Designing a minibinder against an Rrf2 family transcriptional regulator

The target is an Rrf2 family transcriptional regulator from Pseudomonadota.

Target sequence: MKLTAKGRYAVLAMTELALAKKGNLVKISHISESQKISSKYLEQILMILNHAGFVTGVRGPNGGYKLSQSPSKIRIVDVIEAIEGKIEAKACTLAKGSCTGVSGRCLTHDLWDELGRQIELFLGQISLEDIIEGKVLGRSSLPRPYSGYIDA

Starting binder sequence: SSSRSAEEIFELADEMFDNFFDVLRRWLRRRRDGGLSDKEIREIIETFEDFQDFLFDLIEEIAS

A model of the two together, with the target as the first chain:
């Protein structure tokens, strides 16, 4: 699974753009100071987001970035996948189409597919608008690891 | 809907974990007699923990 700080920083940068007044450009220096992300790293992220069609950059002394789409149309899964690539828990079919080397499918293939699907469904149900309007979730309000721990 | 509350986002995450746990637990029971190695079980647990860490970090950063 390729989920890193880069994907999270992309979401934070997009959040900053969504909080700006409609139509206003936001400078990289403002995002960098507000979200505590280095300007160099942020330039890489915004270049990818521009290429993916999420943001528009304007050059010049009065330049900056703005969203290219409504915050309600921007799903968090799409932002993260633009940065990280497709969310897959594991590629069980890489070598021989099976983790056990028998048939075209490994014994855990369904588990990895289901985990990847659940991650995509969750992140796909959250829009950038949800983040800016929904505001605060504390870490303590998230589910703790596995209510049904594996006794294998 | 075009907008979700913070509580609704938390509930969706909780449902996701519950659904995956149910599938995993049922799968392990069917495979108990030699379906999964200790290495495969460890990889499953580690993969789940990596995703959980990412999700916690993301939500904490959004909430700040």
């Amino acid at each position: 699974m390729k989920l890193t700080a880069k994907g999270r920083y992309a979401v934070l940068a997009m959040t900053e753009l969504a909080l700006a007044k409609k139509g206003n450009l936001v400078k990289i220096s403002h995002i960098s100071e507000s979200q505590k992300i280095s300007s160099k790293y942020l330039e890489q992220i915004l270049m990818i987001l521009n290429h993916a069609g999420f943001v528009t950059g304007v050059r010049g002394p009065n330049g900056g970035y703005k969203l290219s789409q409504s915050p309600s149309k921007i799903r968090i899964v799409d932002v993260i996948e633009a940065i990280e690539g497709k969310i897959e828990a594991k590629a069980c079919t890489l070598a021989k189409g099976s983790c056990t080397g028998v048939s075209g499918r490994c014994l855990t293939h369904d588990l990895w597919d289901e985990l990847g699907r659940q991650i995509e469904l969750f992140l796909g149900q959250i829009s950038l608008e949800d983040i800016i309007e929904g505001k605060v979730l504390g870490r303590s309000s998230l589910p703790r690891p596995y209510s049904g721990y594996i006794d294998a | 809907s075009s907008s979700r509350s913070a509580e609704e986002i938390f509930e969706l995450a909780d449902e996701m974990f519950d659904n995956f746990f149910d599938v995993l637990r049922r799968w392990l029971r069917r495979r108990r007699d030699g379906g999964l190695s200790d290495k495969e079980i460890r990889e499953i647990i580690e993969t789940f923990e990596d995703f959980q860490d990412f999700l916690f970090d993301l939500i904490e950063e959004i909430a700040s």

Nothing here has been tested at the bench: all structures and all changes in binding are computed.

The first mutant is F21→V + E49→H. Binder F21, in helix 1, lies against target Y146 and G148, while E49, in helix 2, has no lasting partner. Predicted affinity is essentially unchanged, so the starting design stays. V21 touches target G148 and I150, and H49 meets Y149 and hydrogen-bonds to the I150 backbone, but the pose shifts and losses elsewhere may cancel these gains.

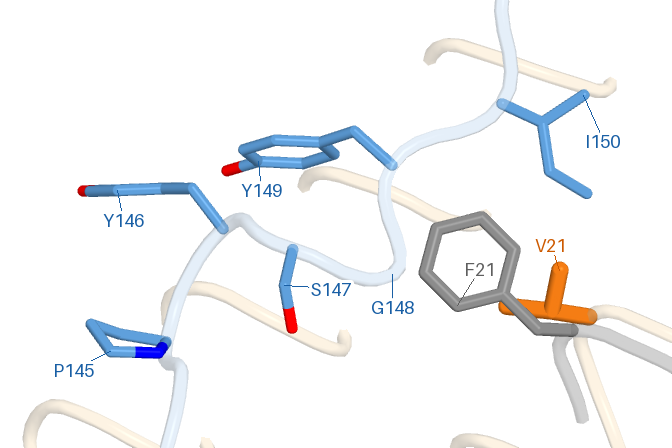
F21→V near target Y146, G148 and I150, with the old side chain gray, the new one orange and target residues blue. In every panel, a dashed line is a polar contact in that particular model; the text follows the consensus of the predictions, so the two can differ.

Next comes R4→K + L58→F. R4, in the binder's opening loop, hydrogen-bonds to target D130 and the Q125 backbone; L58, in helix 2, touches target R8 and V11. The pair is predicted to bind more tightly and becomes the best design so far. K4 keeps the same bonds, while F58, in a shifted pose, reaches target L3, R8 and I80. The ring may fill this largely nonpolar site better, though neither mutation is tested alone.

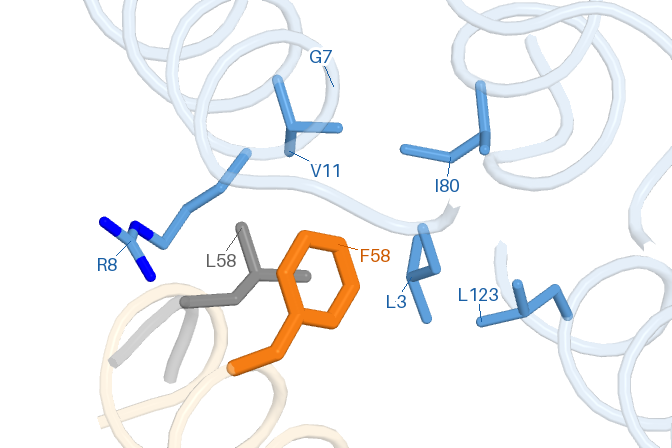
L58→F among target L3, R8, V11 and I80.

L12→F changes a helix 1 residue that rests on target F122. It is expected to reduce affinity sharply and is dropped. No reliable complex emerges, so contacts offer no explanation; a rigid ring may be too bulky beside F122.

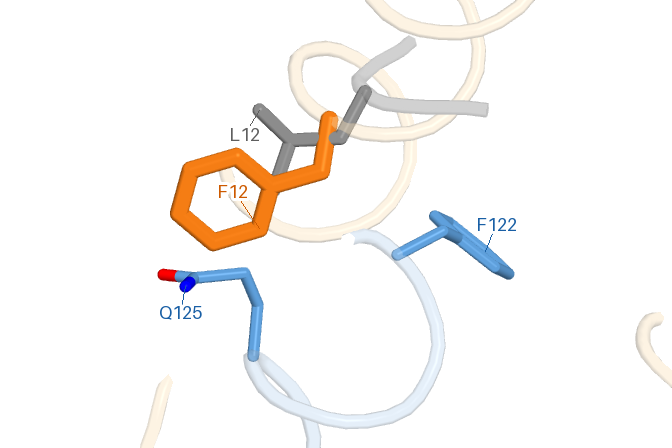
L12→F beside target F122 and Q125.

In D53→F + F58→D, both in helix 2, the old aspartate forms a salt bridge with target R144 and the old ring sits among target L3, R8 and I80. This mutant is predicted to bind far more weakly and is discarded. Its placement is uncertain. Burying a carboxylate among nonpolar side chains is probably costly, and removing the salt bridge could add to that.

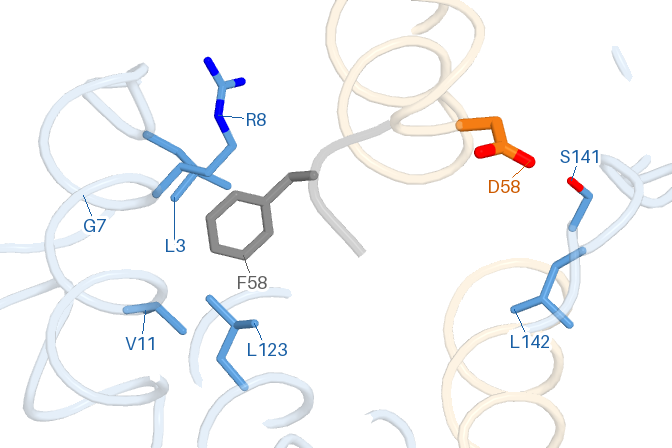
F58→D, overlaid on the earlier design's pose, near target L3, R8 and V11.

A6→D alters a helix 1 residue with no consistent target contact. The mutation is predicted to be harmful, and alanine stays. D6 hydrogen-bonds to the backbone of target K135 and V136, but binder I9 loses target I126 and binder I62 loses target V11. The new polar bonds apparently do not repay the lost hydrophobic packing.

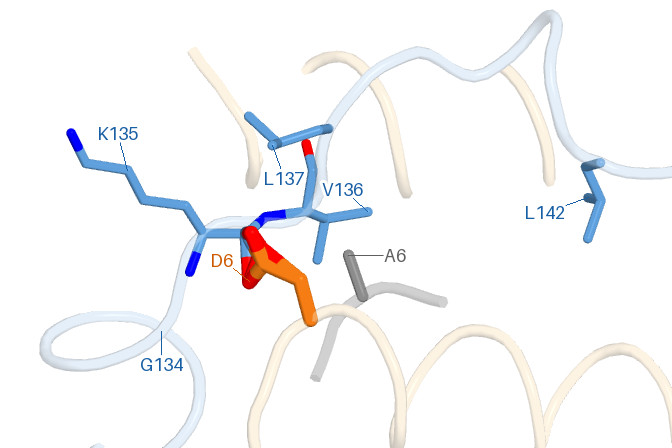
A6→D next to target K135 and V136.

I44→L swaps isomers in helix 2, where the isoleucine meets target T108 and W112. It is predicted to diminish binding and is not kept. L44 has the same partners, but binder F48 loses target L115, among other changes. The different branching may disturb neighboring packing.

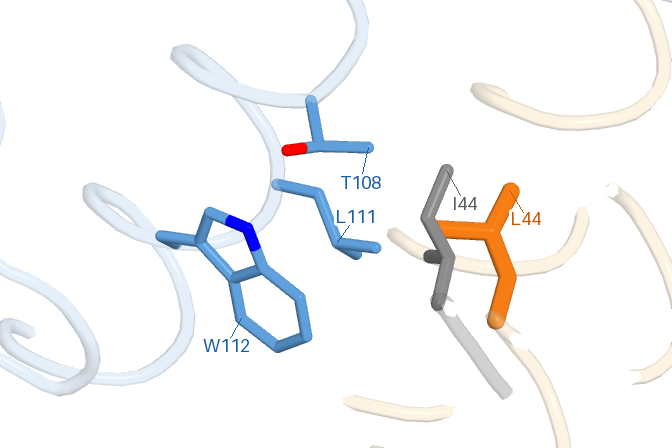
I44→L against target T108 and W112.

F54→E replaces a helix 2 ring that touches target L3 and T4. It is expected to enhance affinity greatly, giving a new best design so far. E54 lies against target M1, and the pose shifts so that binder F51 meets target W112 and binder L55 meets target F122. No salt bridge appears at E54, so the benefit may come from removing a bulky ring and letting the helix settle.

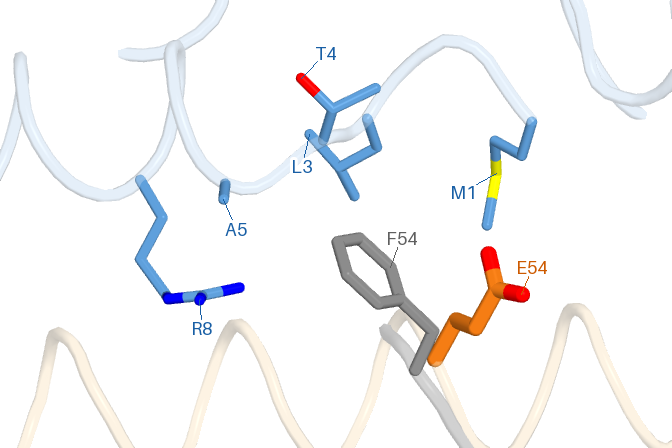
F54→E near target M1, L3 and T4.

The next mutant is K4→F + I9→M. Binder K4 hydrogen-bonds to target Q125 and D130, and I9, in helix 1, touches target F122 and I126. The pair is predicted to be harmless but no better, and is left out. F4 keeps the backbone bond to D130, which needs no particular side chain, and M9 contacts target I126, D130 and I131. Flexible methionine seems able to preserve nonpolar packing here.

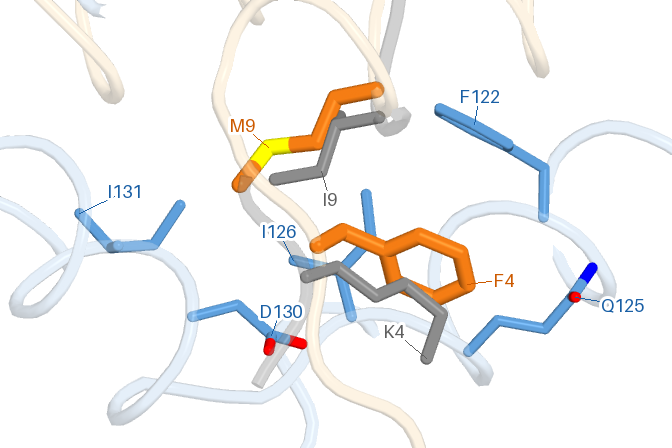
K4→F and I9→M around target F122, Q125, I126 and D130.

I9→K puts a charge at that same contact with target F122 and I126. The mutant is predicted to bind more weakly and is rejected. K9 makes a salt bridge with target D130 and a hydrogen bond to the Q125 backbone, while the pose shifts and binder K4 loses its bonds to both. The lysine seems to compete with its neighbor while giving up hydrophobic contact.

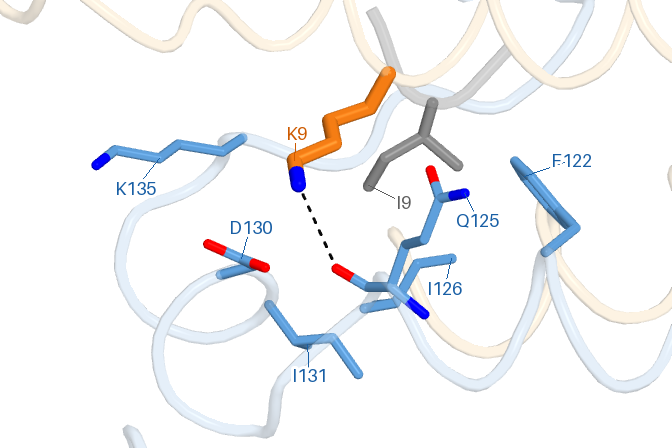
I9→K near target F122, Q125, I126 and D130.

I9→L + I59→Y changes a residue in each helix. Both isoleucines touch target F122, and I9 also touches target I126. Together they are expected to reduce affinity severely, so neither is retained. The model finds no dependable binding mode. Tyrosine may crowd F122, but its effect cannot be separated from that of the leucine.

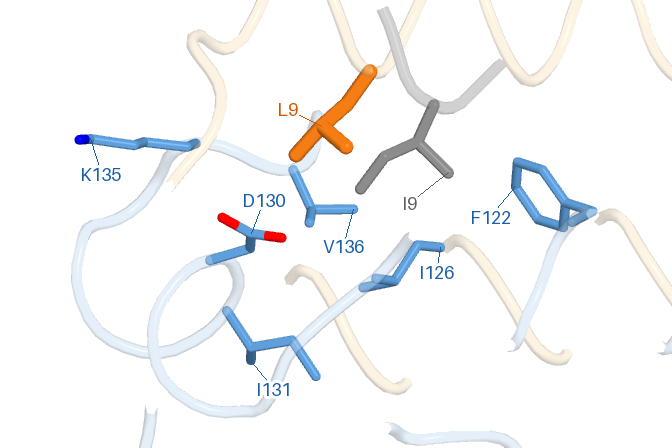
I9→L beside target F122 and I126.

With I9→F + A13→P, both mutations fall in helix 1, where I9 meets target F122 and I126 and A13 also meets F122. The combination is predicted to be very harmful and is set aside. In the shifted pose, F9 lies by target K135 and L137, and P13 only grazes target R139. Proline lacks the amide hydrogen a helix needs and may distort it; the larger ring could also contribute.

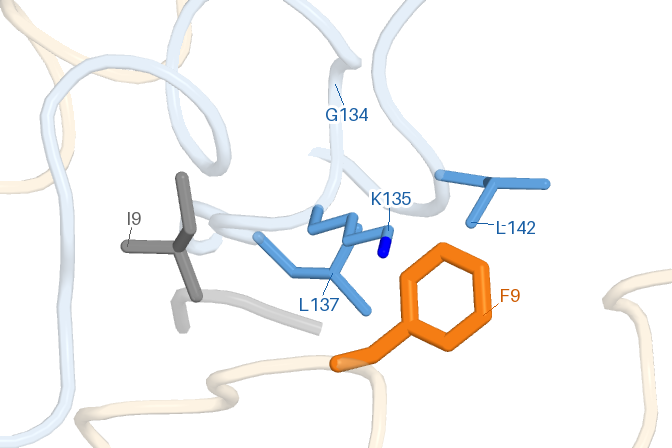
I9→F, with the old binder overlaid on the new pose, near target K135 and L137.

F48→Y + L55→G acts on helix 2, where F48 covers target W112 and L115 and L55 touches target F122. Binding is predicted to diminish, and the pair is dropped. The pose moves, Y48 only brushes W112, and G55 has no stable contact. The hydroxyl may suit this greasy surface poorly, while glycine removes a side chain and tends to loosen helices.

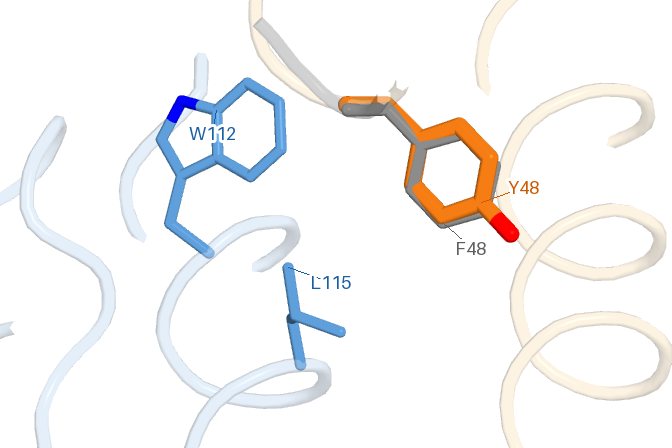
F48→Y by target W112 and L115.

F51→V + F58→K replaces two helix 2 rings. F51 spans target M1, A89, K90, W112 and L115, and F58 contacts target L3, R8, I76 and I80. This mutant is predicted to bind much more weakly and is not adopted. V51 retains only W112, and K58 finds no regular partner. Valine may be too short, and lysine is a poor match for a nonpolar site bordered by arginine.

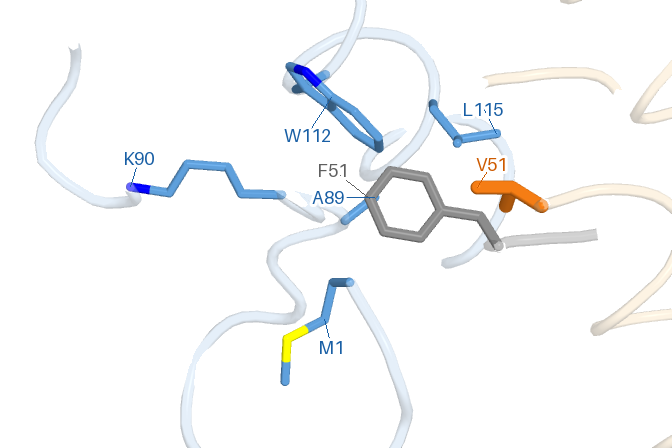
F51→V among target M1, A89, K90, W112 and L115.

F20→I changes the helix 1 ring lying across target L111, E114 and L115. It is expected to reduce affinity, so phenylalanine remains. I20 touches target L115 and Q118 in a shifted pose, and binder F51 loses target W112. The smaller side chain probably cannot cover the same stretch of target helix.

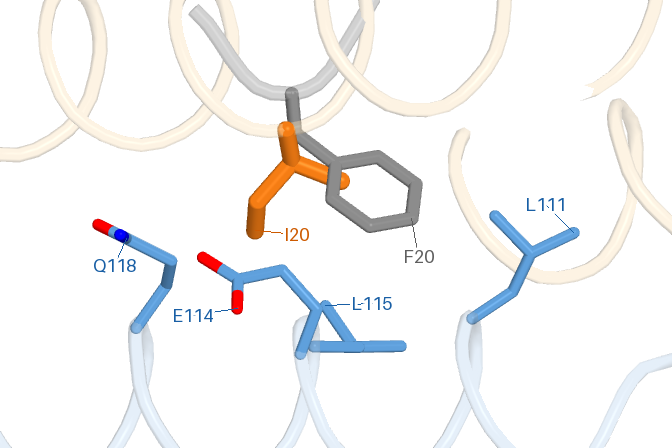
F20→I near target L111, E114, L115 and Q118.

In L12→M + E61→D, binder L12 rests on target F122, and E61, late in helix 2, forms a salt bridge with target R8. The pair is predicted to boost binding and becomes the best design so far. M12 extends to target Q125 and I126 as well as F122, while D61 keeps the bridge. Methionine may bend into space that phenylalanine could not use, though the shorter acid may share the credit.

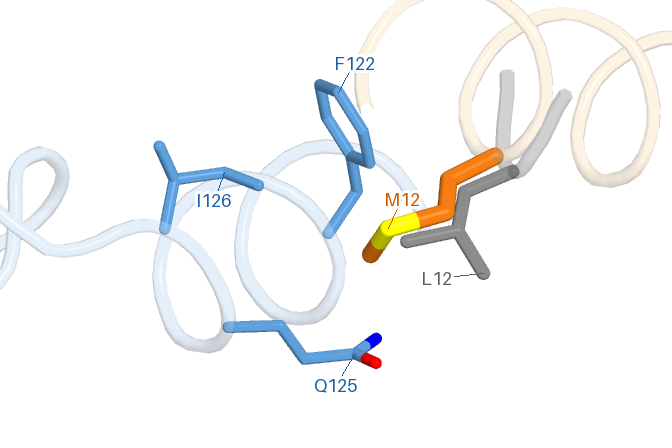
L12→M beside target F122, Q125 and I126.

Then comes S3→I + F51→I. S3, in the opening loop, hydrogen-bonds to target E133, and F51 contacts target M1, A89, A91, W112 and L115. The change is predicted to be helpful, and both mutations are carried forward. I3 lies along target E129 and E133. I51 keeps the ring's partners except A91, and as the pose adjusts, binder F48 regains target L115. Isoleucine may offer reach that valine lacked with less bulk than a ring, but its contribution is not isolated.

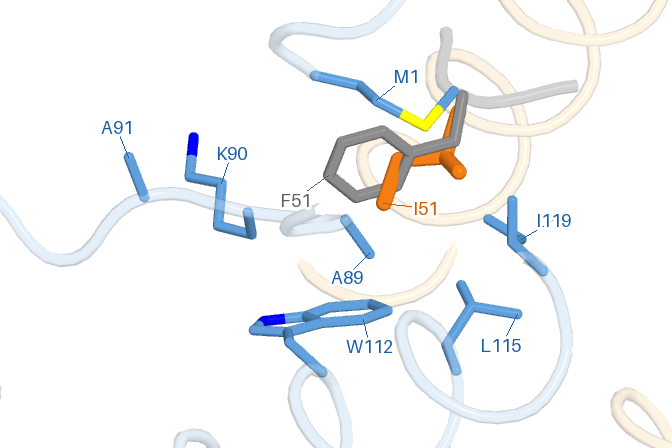
F51→I among target M1, A89, A91, W112 and L115.

E54→Q removes the charge from the binder residue touching target M1. Predicted binding hardly moves, and E54 stays. Q54 keeps that contact and adds a hydrogen bond to the M1 backbone. This supports the inference that F54→E worked by replacing the ring rather than by adding charge.

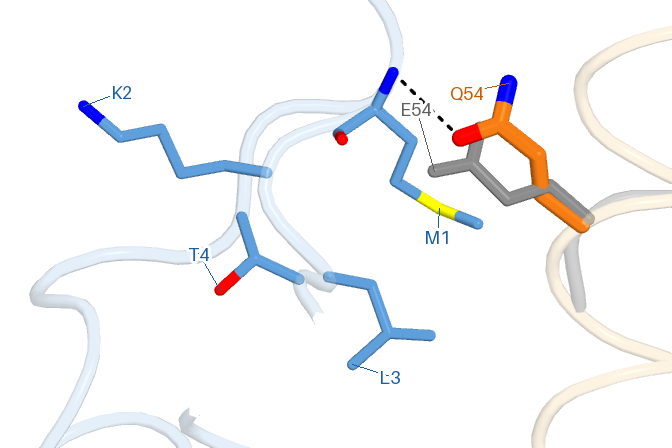
E54→Q next to target M1.

M12→N + F58→M alters a helix 1 contact with target F122 and Q125 and a helix 2 contact with target L3, R8, I76 and I80. The mutant is predicted to bind more weakly and is discarded. N12 keeps only F122, M58 touches target L3, I80 and L123, and the shifted pose separates binder I9 from F122. Either the short, polar asparagine or the loss of the ring could be responsible.

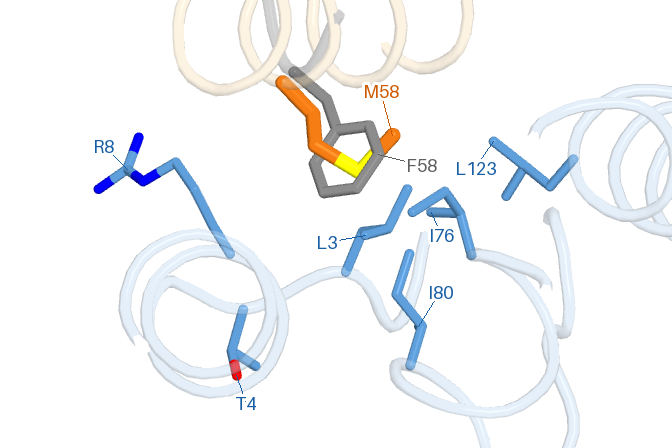
F58→M among target L3, R8, I76, I80 and L123.

D14→T + L55→M pairs a helix 1 residue that has no persistent target contact with a helix 2 residue touching target I119 and F122. Affinity is expected to stay about the same, so neither is kept. T14 still has no partner, while M55 adds target M1, L3 and L123. Leucine may already fill this space adequately.

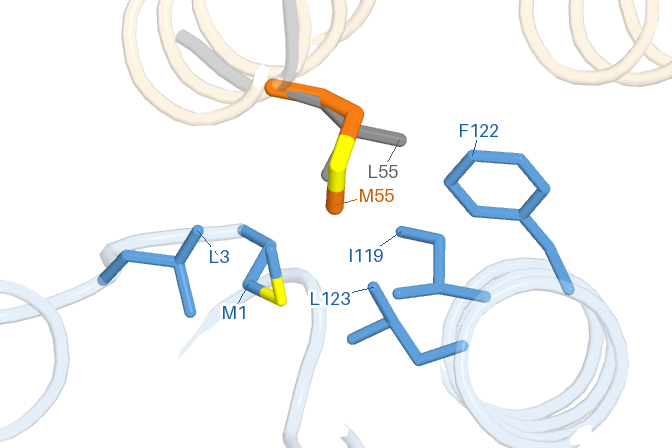
L55→M near target M1, L3, I119, F122 and L123.

The best design overall carries S3→I + R4→K + L12→M + F51→I + F54→E + L58→F + E61→D. It is predicted to bind far more tightly than the starting design, with a confidently modelled interface.

Final binder sequence: SSIKSAEEIFEMADEMFDNFFDVLRRWLRRRRDGGLSDKEIREIIETFEDIQDELFDFIEDIAS

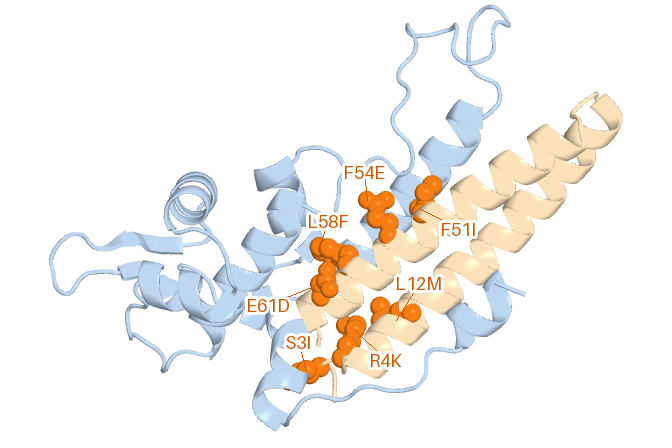
The final complex, with the target pale blue, the binder pale orange and side chains that differ from the start as orange spheres.

The predictions favor a broad hydrophobic face with carefully sized side chains. Around target F122, that means binder I9, M12, A13, M16, L55 and I59, with methionine apparently tolerated at 9 and 55. Against target L111, W112 and L115, they favor rings at binder 20 and 48 and isoleucine at 44 and 51, supported by L24 and W27. Phenylalanine is the preferred residue at 58, facing target L3, R8, I76 and I80, whereas nearby 54 does best with polar glutamate or glutamine. At the edges, the final model retains an acid at binder 61 for target R8 and the bonds from binder K4 to target Q125 and D130.

The predictions disfavor phenylalanine at binder 12 or 54, lysine at 9, aspartate at 6, isoleucine at 20 and leucine at 44. Charge at 58, proline at 13, glycine at 55 and tyrosine at 48 or 59 also look best avoided, although each was tried only alongside another mutation. New hydrogen bonds or salt bridges give no predicted gain in these mutants when they come at the expense of hydrophobic packing.